The target is a GIY-YIG nuclease family protein from Enterobacteriaceae.

Target sequence: IMNIKMEQFIYITKIRHIATGNTFIKLGYTNDMVRRCNELINHNTQFEFEDWQLYKQYNKNTGYRAIETKIHKQNRDYCANLTKEVMPDGNTECYPAHYENWFIAELSRYNFDRIF

Starting antibody Fv, numbered sequentially along each chain: VH: QVQLVQSGAEVKKPGSSVKVSCKASGGSFDDSKFSWVRQAPGQGLEYLGWIFHKLGFKKYNEKFKGRVTITADKSTSTAYMELSSLRSEDTAVYYCARQDISIEESDGLAYWGQGTMVTVSS VL: DVVMTQSPLSLPVTLGQPASISCRSSQSVRESPTYNYLYWFQQRPGQSPRRLIYKASNRTSGVPDRFSGSGSGTDFTLKISRVEAEDVGVYYCMQTMHPPYTFGQGTKLEIK

Predicted structure:
């Protein structure tokens, strides 16, 4: 078995708080998308994860985490501020759903292509 | 190198279902997004949906929500599209198309199968 | 759904003359300054579609250099500098910026 290449992605997922119906997006980074999807769904039982968008740079598979961190830092004022009690995994990386197109534009500014 | 070979033509009655297969060769099945597109006789192209098998992600055109199911089987390198509750307006050629997410030139339905004619008539 | 409008729908052309096909989207299909999720396909009679152009202006390997794509945002053009007999068919634009992916109505190119 060969050198294991860990494909990196930045993702946007649409989530809905079950009790209130309120909707958000979460923007994140992973080098193991299957594991991360399972973690998010299993840890955040108060939410439904409805839609996933994956992003990558075709000719670059490094530095995605740093870009993801910059995007969150630059947009901290728009954070939904979900608590750990409500969303134990990833609460600080969520935004009201109406900001979705803003964050898609942020990813494109960093030369990310949407895969789906 | 990359080839998509689809199953043969089908004649179906209204209310039944059809399942079209798309056997892929060449490239990486795990890096592949498979799309389905149809074309009614004398008409344009209509997108049905896609699957990215490795992550189990799917997206359907909402026009067909509840009637279309897209699946894939890595062990046979085959993608499938099933359309249920068939109507006469579903008569069309059904195409599969493929993109390798790691290859930029494959973006945007780069590889197409030969098409499968599905005729729905009473 | 994003509506993709092609013009003209029927395009009779004399051999050796240029042809131009317009595609307009109801919403921008530009993700970044360099990425427009706009594609052109050719469908010859009796055949599967064949992608000619990806990301608005990039020619698929093996497509003759007489084909070129241009445009950005909502307005796109496919040009054929000198039409040849094998260019007969229907041409479609497609966008992948906004789900569901949508095609234009098609432009039927015929030789006069």
């Amino acid at each position: 078995i060969m050198n294991i290449k860990m494909e990196q992605f930045i993702y946007i997922t649409k989530i809905r708080h079950i009790a209130t119906g309120n909707t958000f997006i979460k923007l994140g980074y992973t080098n193991d998308m299957v594991r991360r999807c399972n973690e998010l769904i299993n840890h955040n039982t108060q939410f439904e994860f409805e839609d996933w968008q994956l992003y990558k740079q075709y000719n670059k598979n490094t530095g995605y985490r740093a870009i993801e961190t910059k995007i969150h830092k630059q947009n901290r004022d728009y954070c939904a501020n979900l608590t750990k009690e409500v969303m134990p995994d990833g609460n600080t990386e969520c935004y009201p759903a109406h900001y979705e197109n803003w964050f898609i534009a942020e990813l494109s500014r960093y030369n990310f292509d949407r895969i789906f | 190198q990359v080839q998509l070979v689809q199953s043969g033509a089908e004649v179906k009655k209204p209310g039944s279902s059809v399942k079209v297969s798309c056997k892929a060769s060449g490239g990486s099945f795990d890096d592949s997004k498979f799309s389905w597109v149809r074309q009614a006789p004398g008409q344009g192209l209509e997108y049905l949906g896609w699957i990215f098998h490795k992550l189990g992600f799917k997206k359907y055109n909402e026009k067909f929500k509840g009637r279309v199911t897209i699946t894939a089987d890595k062990s046979t390198s085959t993608a499938y599209m099933e359309l249920s509750s068939l109507r006469s307006e579903d008569t069309a050629v059904y195409y599969c198309a493929r993109q390798d997410i790691s290859i930029e030139e494959s973006d945007g339905l780069a590889y197409w199968g030969q098409g499968t004619m599905v005729t729905v008539s009473s | 759904d994003v509506v993709m409008t092609q013009s003209p729908l029927s395009l009779p052309v004399t051999l050796g003359q240029p042809a131009s096909i317009s595609c307009r989207s109801s919403q921008s299909v530009r993700e970044s300054p360099t990425y427009n999720y706009l594609y052109w396909f050719q469908q010859r009679p009796g055949q599967s579609p064949r992608r000619l152009i990806y990301k608005a202006s990039n020619r698929t390997s093996g497509v003759p250099d007489r084909f070129s794509g241009s445009g950005s945002g909502t307005d796109f053009t496919l040009k054929i500098s000198r039409v040849e007999a094998e260019d007969v068919g229907v041409y479609y634009c497609m966008q992948t910026m906004h789900p569901p992916y949508t095609f234009g109505q098609g432009t039927k190119l015929e030789i006069k």

All structures and binding effects here are computed rather than measured, and may be mistaken.

In the first trial, the heavy Lys33Ile variant is predicted to be a stronger binder than its parent, the starting design. Both side chains at this CDR-H1 position merely graze target Ile115 and Phe116, so direct contacts do not explain the gain. The effect may be indirect: heavy Lys54 forms a salt bridge with target Glu7, although heavy Asp31 also approaches that acid, and heavy Leu55 shifts from target Val34 to Phe9. The variant becomes the parent.

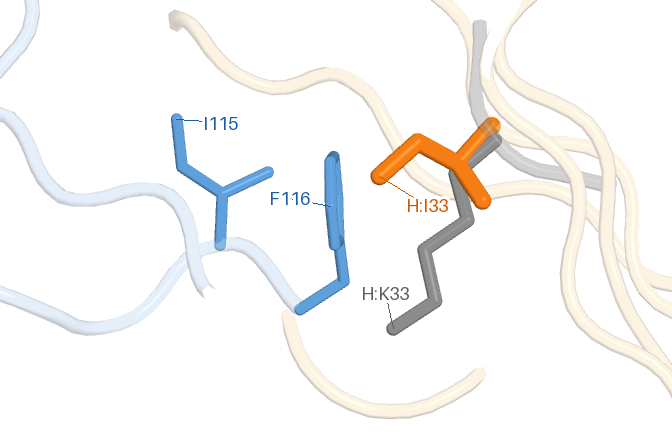
Heavy Lys33Ile beside target Ile115 and Phe116, with the old side chain gray, the new one orange and target residues blue. In every panel, a dashed line is a polar contact in that particular model; a bond that most other predictions lack is treated as absent in the text.

For light Tyr35Leu, the predicted change in binding is negligible. In CDR-L1, the tyrosine rests against target Asp113, which leucine scarcely reaches. Light Tyr37 gains a hydrogen bond to the same aspartate, perhaps offsetting the loss. The parent is retained.

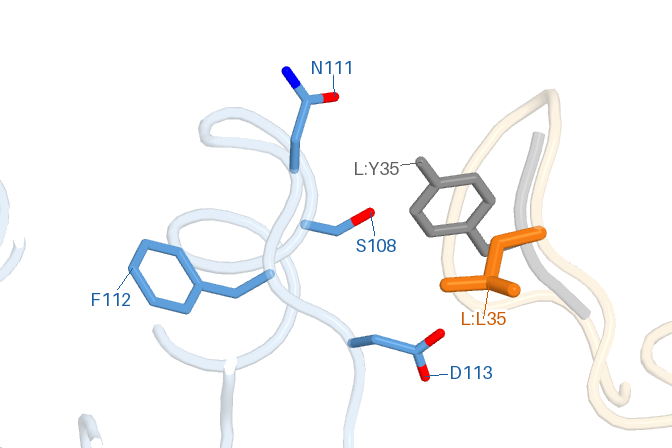
Light Tyr35Leu with target Ser108, Asn111, Phe112 and Asp113.

With heavy Glu104Tyr, computed affinity falls sharply. In the parent, this CDR-H3 glutamate lies against target Tyr58 and near the like charge of target Asp113. Removing a repulsion might seem helpful, but the variant cannot be placed reliably on the target, leaving the loss unexplained. Glutamate stays.

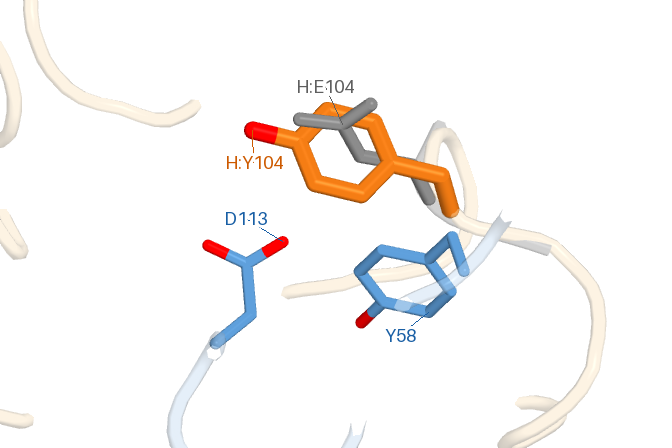
Heavy Glu104Tyr, laid onto the parent's pose, with target Tyr58 and Asp113.

The heavy Ile101Val mutant looks like a large step backward in the predictions. This CDR-H3 isoleucine meets the hydrophobic side chains of target Phe9 and Ile115. Valine is one carbon smaller and may not span them, though no dependable model of the complex emerges to confirm this. The mutation is dropped.

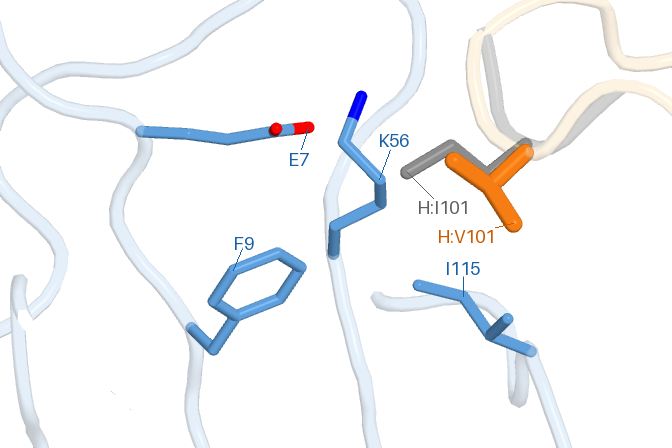
Heavy Ile101Val, superimposed on the parent's pose, with target Glu7, Phe9, Lys56 and Ile115.

The heavy Phe57His variant is expected to be a far weaker binder than the parent. The CDR-H2 phenylalanine sits among target Met33, Cys37, Trp52 and Phe116. A smaller, polar ring probably suits these aromatic and sulfur-bearing neighbors poorly, but the variant's bound arrangement is uncertain. Phenylalanine is kept.

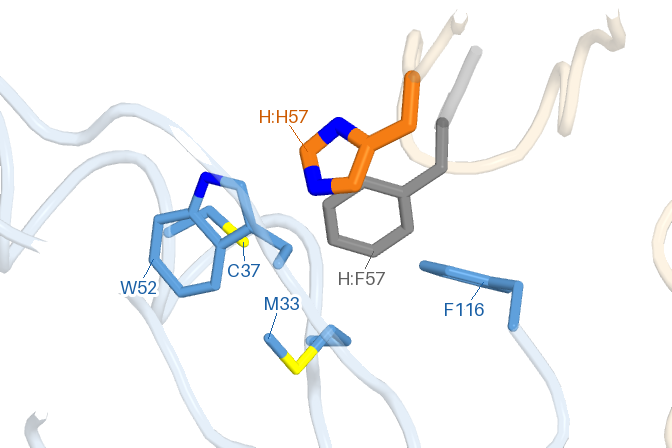
Heavy Phe57His with target Met33, Cys37, Trp52 and Phe116.

For heavy Glu104Asp, the predicted change in binding is a large decrease. Aspartate keeps the charge on a shorter side chain, and again no trustworthy structure results. Since tyrosine also fares badly, the position may need glutamate's particular reach and shape beside target Tyr58. The parent stands.

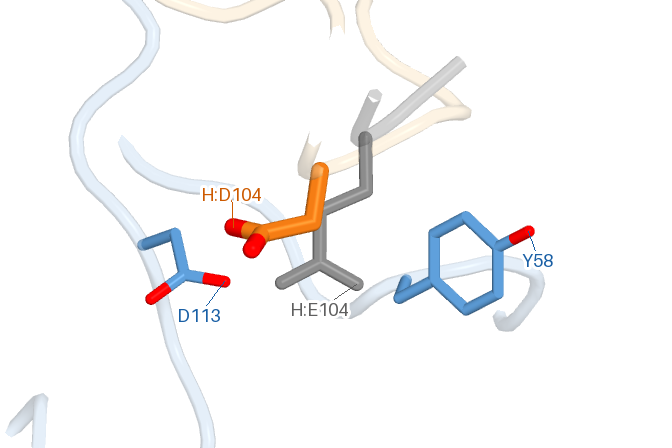
Heavy Glu104Asp with target Tyr58 and Asp113.

With light Glu31Phe, modelled affinity rises greatly. The CDR-L1 glutamate touches target Ser108 and brings negative charge near target Asp113. Phenylalanine keeps the serine contact and extends to target Tyr55, Ile104 and Arg114, so it probably both relieves repulsion and buries more surface.

Elsewhere, heavy Ile101 gains a backbone hydrogen bond to target Tyr58. Heavy Lys54 and Leu55 settle against target Val34, giving up target Glu7 and Phe9 respectively, and heavy Phe57 leaves target Met33. This variant becomes the parent.

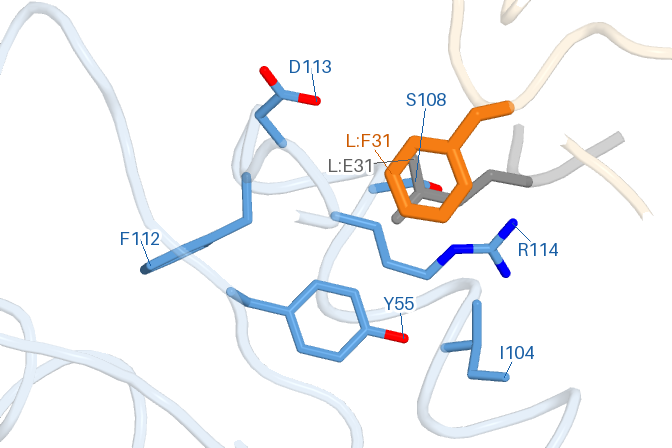
Light Glu31Phe with target Tyr55, Ile104, Ser108, Phe112, Asp113 and Arg114.

On this parent, heavy Ile101Val looks like a step backward in predicted binding. Valine preserves the backbone hydrogen bond to target Tyr58 and the contact with target Ile115, but no longer reaches target Phe9. That gap is the likely cost. The penalty is milder than before, possibly because light Phe31 now helps hold the complex together. Isoleucine stays.

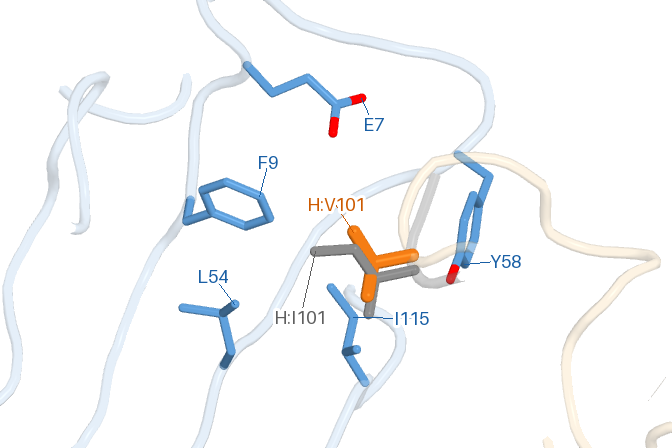
Heavy Ile101Val with target Glu7, Phe9, Leu54, Tyr58 and Ile115.

The light Tyr35Leu variant, also remade on this parent, is predicted to bind about as well as it does. This time both side chains lie against target Asp113, and no other contacts change. The ring and hydroxyl appear dispensable, but the mutation brings no advantage and is not kept.

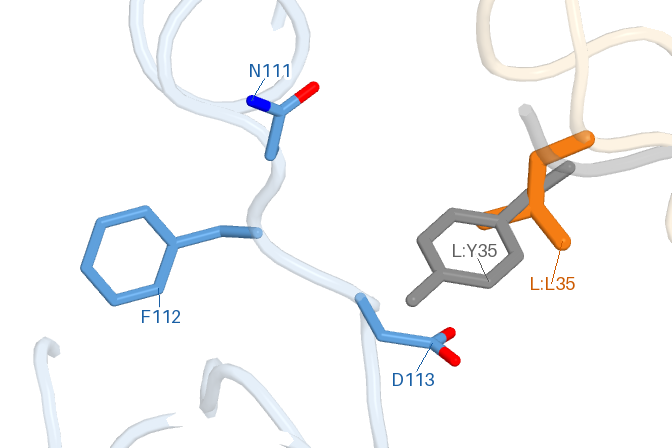
Light Tyr35Leu with target Asn111, Phe112 and Asp113.

For light Phe31Ile, the computed change in binding is a steep decrease. Isoleucine still meets target Ile104 and Ser108 but loses target Tyr55 and Arg114. The heavy chain also loses its contacts with target Val34 and its backbone hydrogen bond to target Tyr58. New contacts, from heavy Phe57 to target Met33 and Cys37 and from light Ser32 to target Ser108, evidently do not compensate. Hydrophobicity alone seems insufficient here: a broad, flat ring can lie against tyrosine and arginine where a short, branched chain cannot. Phenylalanine is retained.

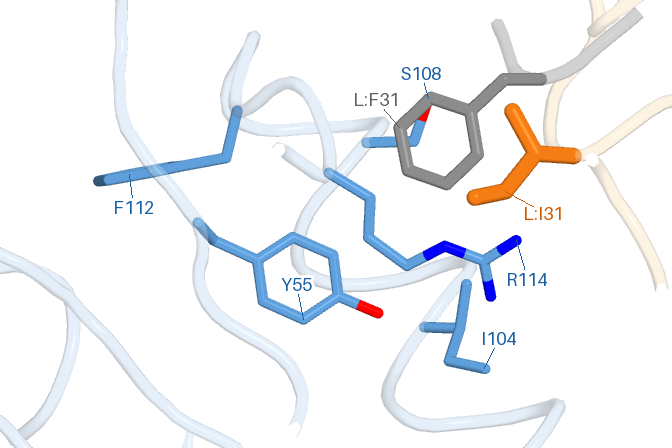
Light Phe31Ile with target Tyr55, Ile104, Ser108, Phe112 and Arg114.

With heavy Ser102Leu, predicted affinity rises. The small CDR-H3 serine only brushes target Glu7, Lys56 and Tyr58, whereas leucine fits against target Glu7, Phe9 and Lys56. Glutamate and lysine carry their charges on hydrocarbon stems, which together with the phenyl ring plausibly offer leucine a nonpolar surface. The mutation is carried forward.

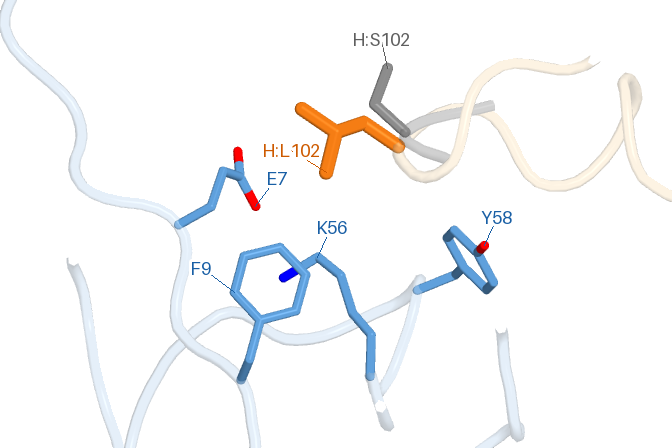
Heavy Ser102Leu with target Glu7, Phe9, Lys56 and Tyr58.

As modelled, the heavy Ile101Gly mutant looks like a major setback. Glycine loses target Phe9 and the backbone hydrogen bond to target Tyr58, and hardly reaches target Ile115. Heavy Leu55 also parts from target Cys37. Removing the side chain probably leaves a cavity and loosens the loop, extending the trend seen with valine. The parent is unchanged.

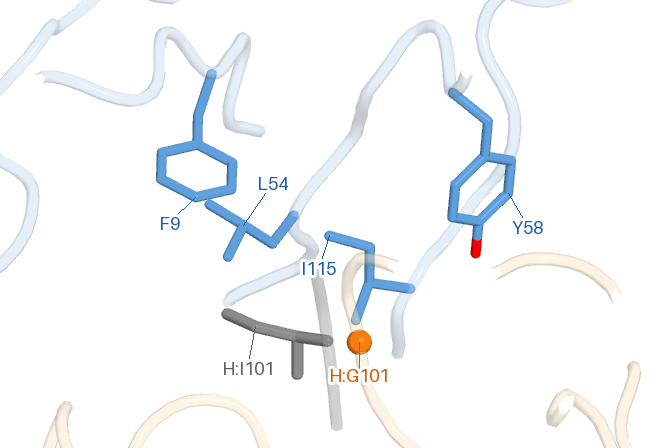
Heavy Ile101Gly with target Phe9, Leu54, Tyr58 and Ile115.

The heavy Lys54Ile variant is predicted to be a stronger binder than the parent. By now this CDR-H2 lysine has no salt bridge to sacrifice and simply leans on target Val34. Isoleucine keeps that contact and adds target Ile4. Heavy Phe52 and Ile101 also close around target Ile4, and heavy Asp31 hydrogen-bonds to its backbone. The gain may come from drawing the target's N-terminal loop into a hydrophobic cluster. This variant becomes the parent.

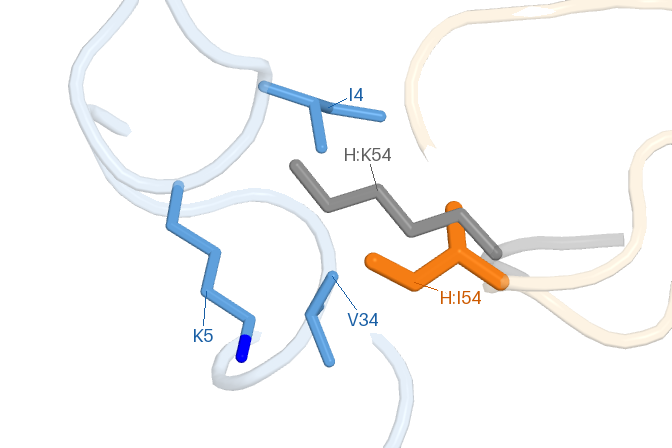
Heavy Lys54Ile with target Ile4, Lys5 and Val34.

For heavy Ile54Trp, the expected change in binding is a decrease. Tryptophan retains target Ile4 and Val34 and adds target Met33, while heavy Leu102 reaches target Ile4 and light Ser32 meets target Ser108. However, the hydrogen bond from heavy Asp31 to target Ile4 disappears, heavy Leu102 loses target Phe9, and light Tyr35 loses target Phe112. The bulky ring seems to gain its contact at the expense of better ones elsewhere. Isoleucine is kept.

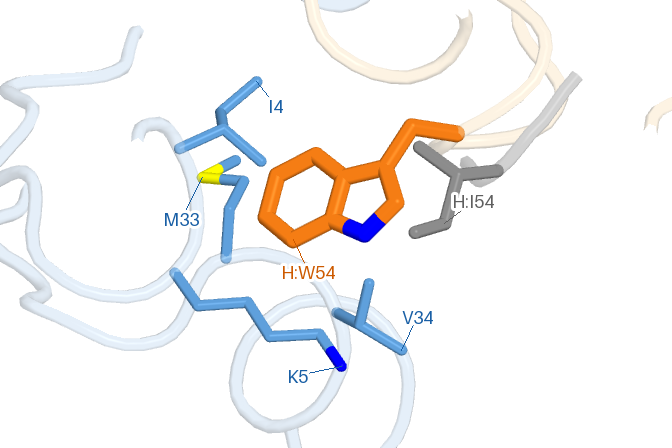
Heavy Ile54Trp with target Ile4, Lys5, Met33 and Val34.

With heavy Phe52Met, computed affinity stays roughly level. The CDR-H2 phenylalanine presses against target Ile4 and Phe116, which methionine only skims. Heavy Phe57 gains contact with target Cys37, which may balance the loss. The parent is retained.

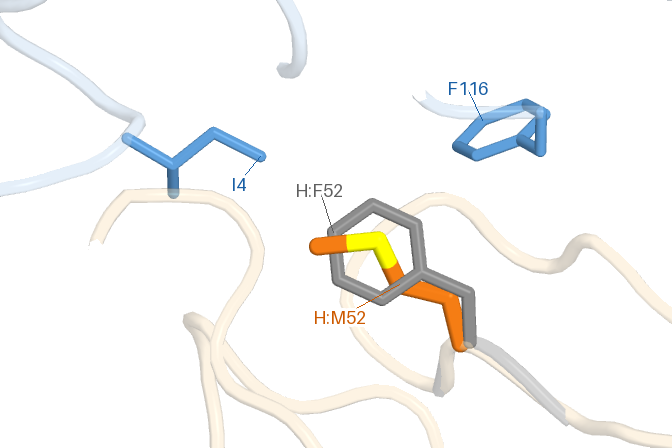
Heavy Phe52Met with target Ile4 and Phe116.

The best design of the series is heavy Lys33Ile + heavy Lys54Ile + heavy Ser102Leu + light Glu31Phe, which is predicted to bind far better than the starting design.

Its sequence: VH: QVQLVQSGAEVKKPGSSVKVSCKASGGSFDDSIFSWVRQAPGQGLEYLGWIFHILGFKKYNEKFKGRVTITADKSTSTAYMELSSLRSEDTAVYYCARQDILIEESDGLAYWGQGTMVTVSS VL: DVVMTQSPLSLPVTLGQPASISCRSSQSVRFSPTYNYLYWFQQRPGQSPRRLIYKASNRTSGVPDRFSGSGSGTDFTLKISRVEAEDVGVYYCMQTMHPPYTFGQGTKLEIK

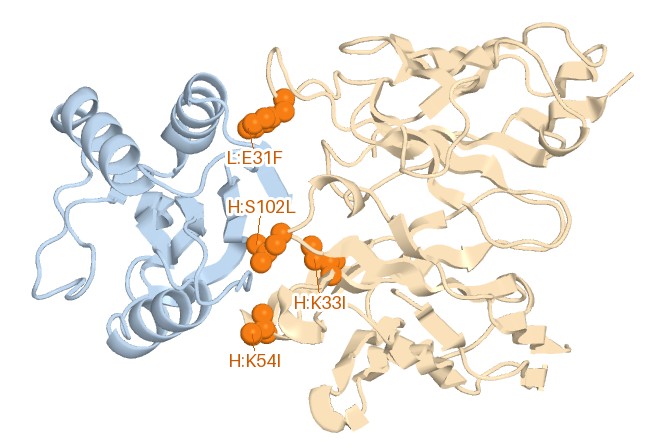
The whole final complex, with the target pale blue, the binder pale orange and side chains that differ from the start as orange spheres.

Against this target, the predictions favor well-fitted hydrophobic side chains. The clearest preferences are an aromatic ring at light position 31, reaching target Tyr55, Ile104 and Arg114; isoleucine at heavy 101, spanning target Phe9 and Ile115; and phenylalanine at heavy 57, against target Trp52 and Phe116. Medium-sized aliphatic residues add to these: heavy Ile54 beside target Ile4 and Val34, heavy Leu102 beside target Phe9 and Lys56, and heavy Ile33, which in the final model joins heavy Trp50 on target Phe116.

The modelled interface also keeps polar contacts that no trial tests directly. Heavy Lys59 pairs with target Asp51, light Lys55 and Tyr37 engage target Asp113, and light Tyr37 and Met97 hydrogen-bond to target Arg114. Light position 35 tolerates leucine, and heavy 52 tolerates methionine.

The predictions disfavor shrinking heavy Ile101, placing histidine at heavy 57, enlarging heavy 54 to tryptophan, and using glutamate or isoleucine at light 31. They also favor keeping heavy Glu104 over tyrosine or aspartate, despite its closeness to target Asp113, so a nearby like charge is not by itself a reason to replace a residue.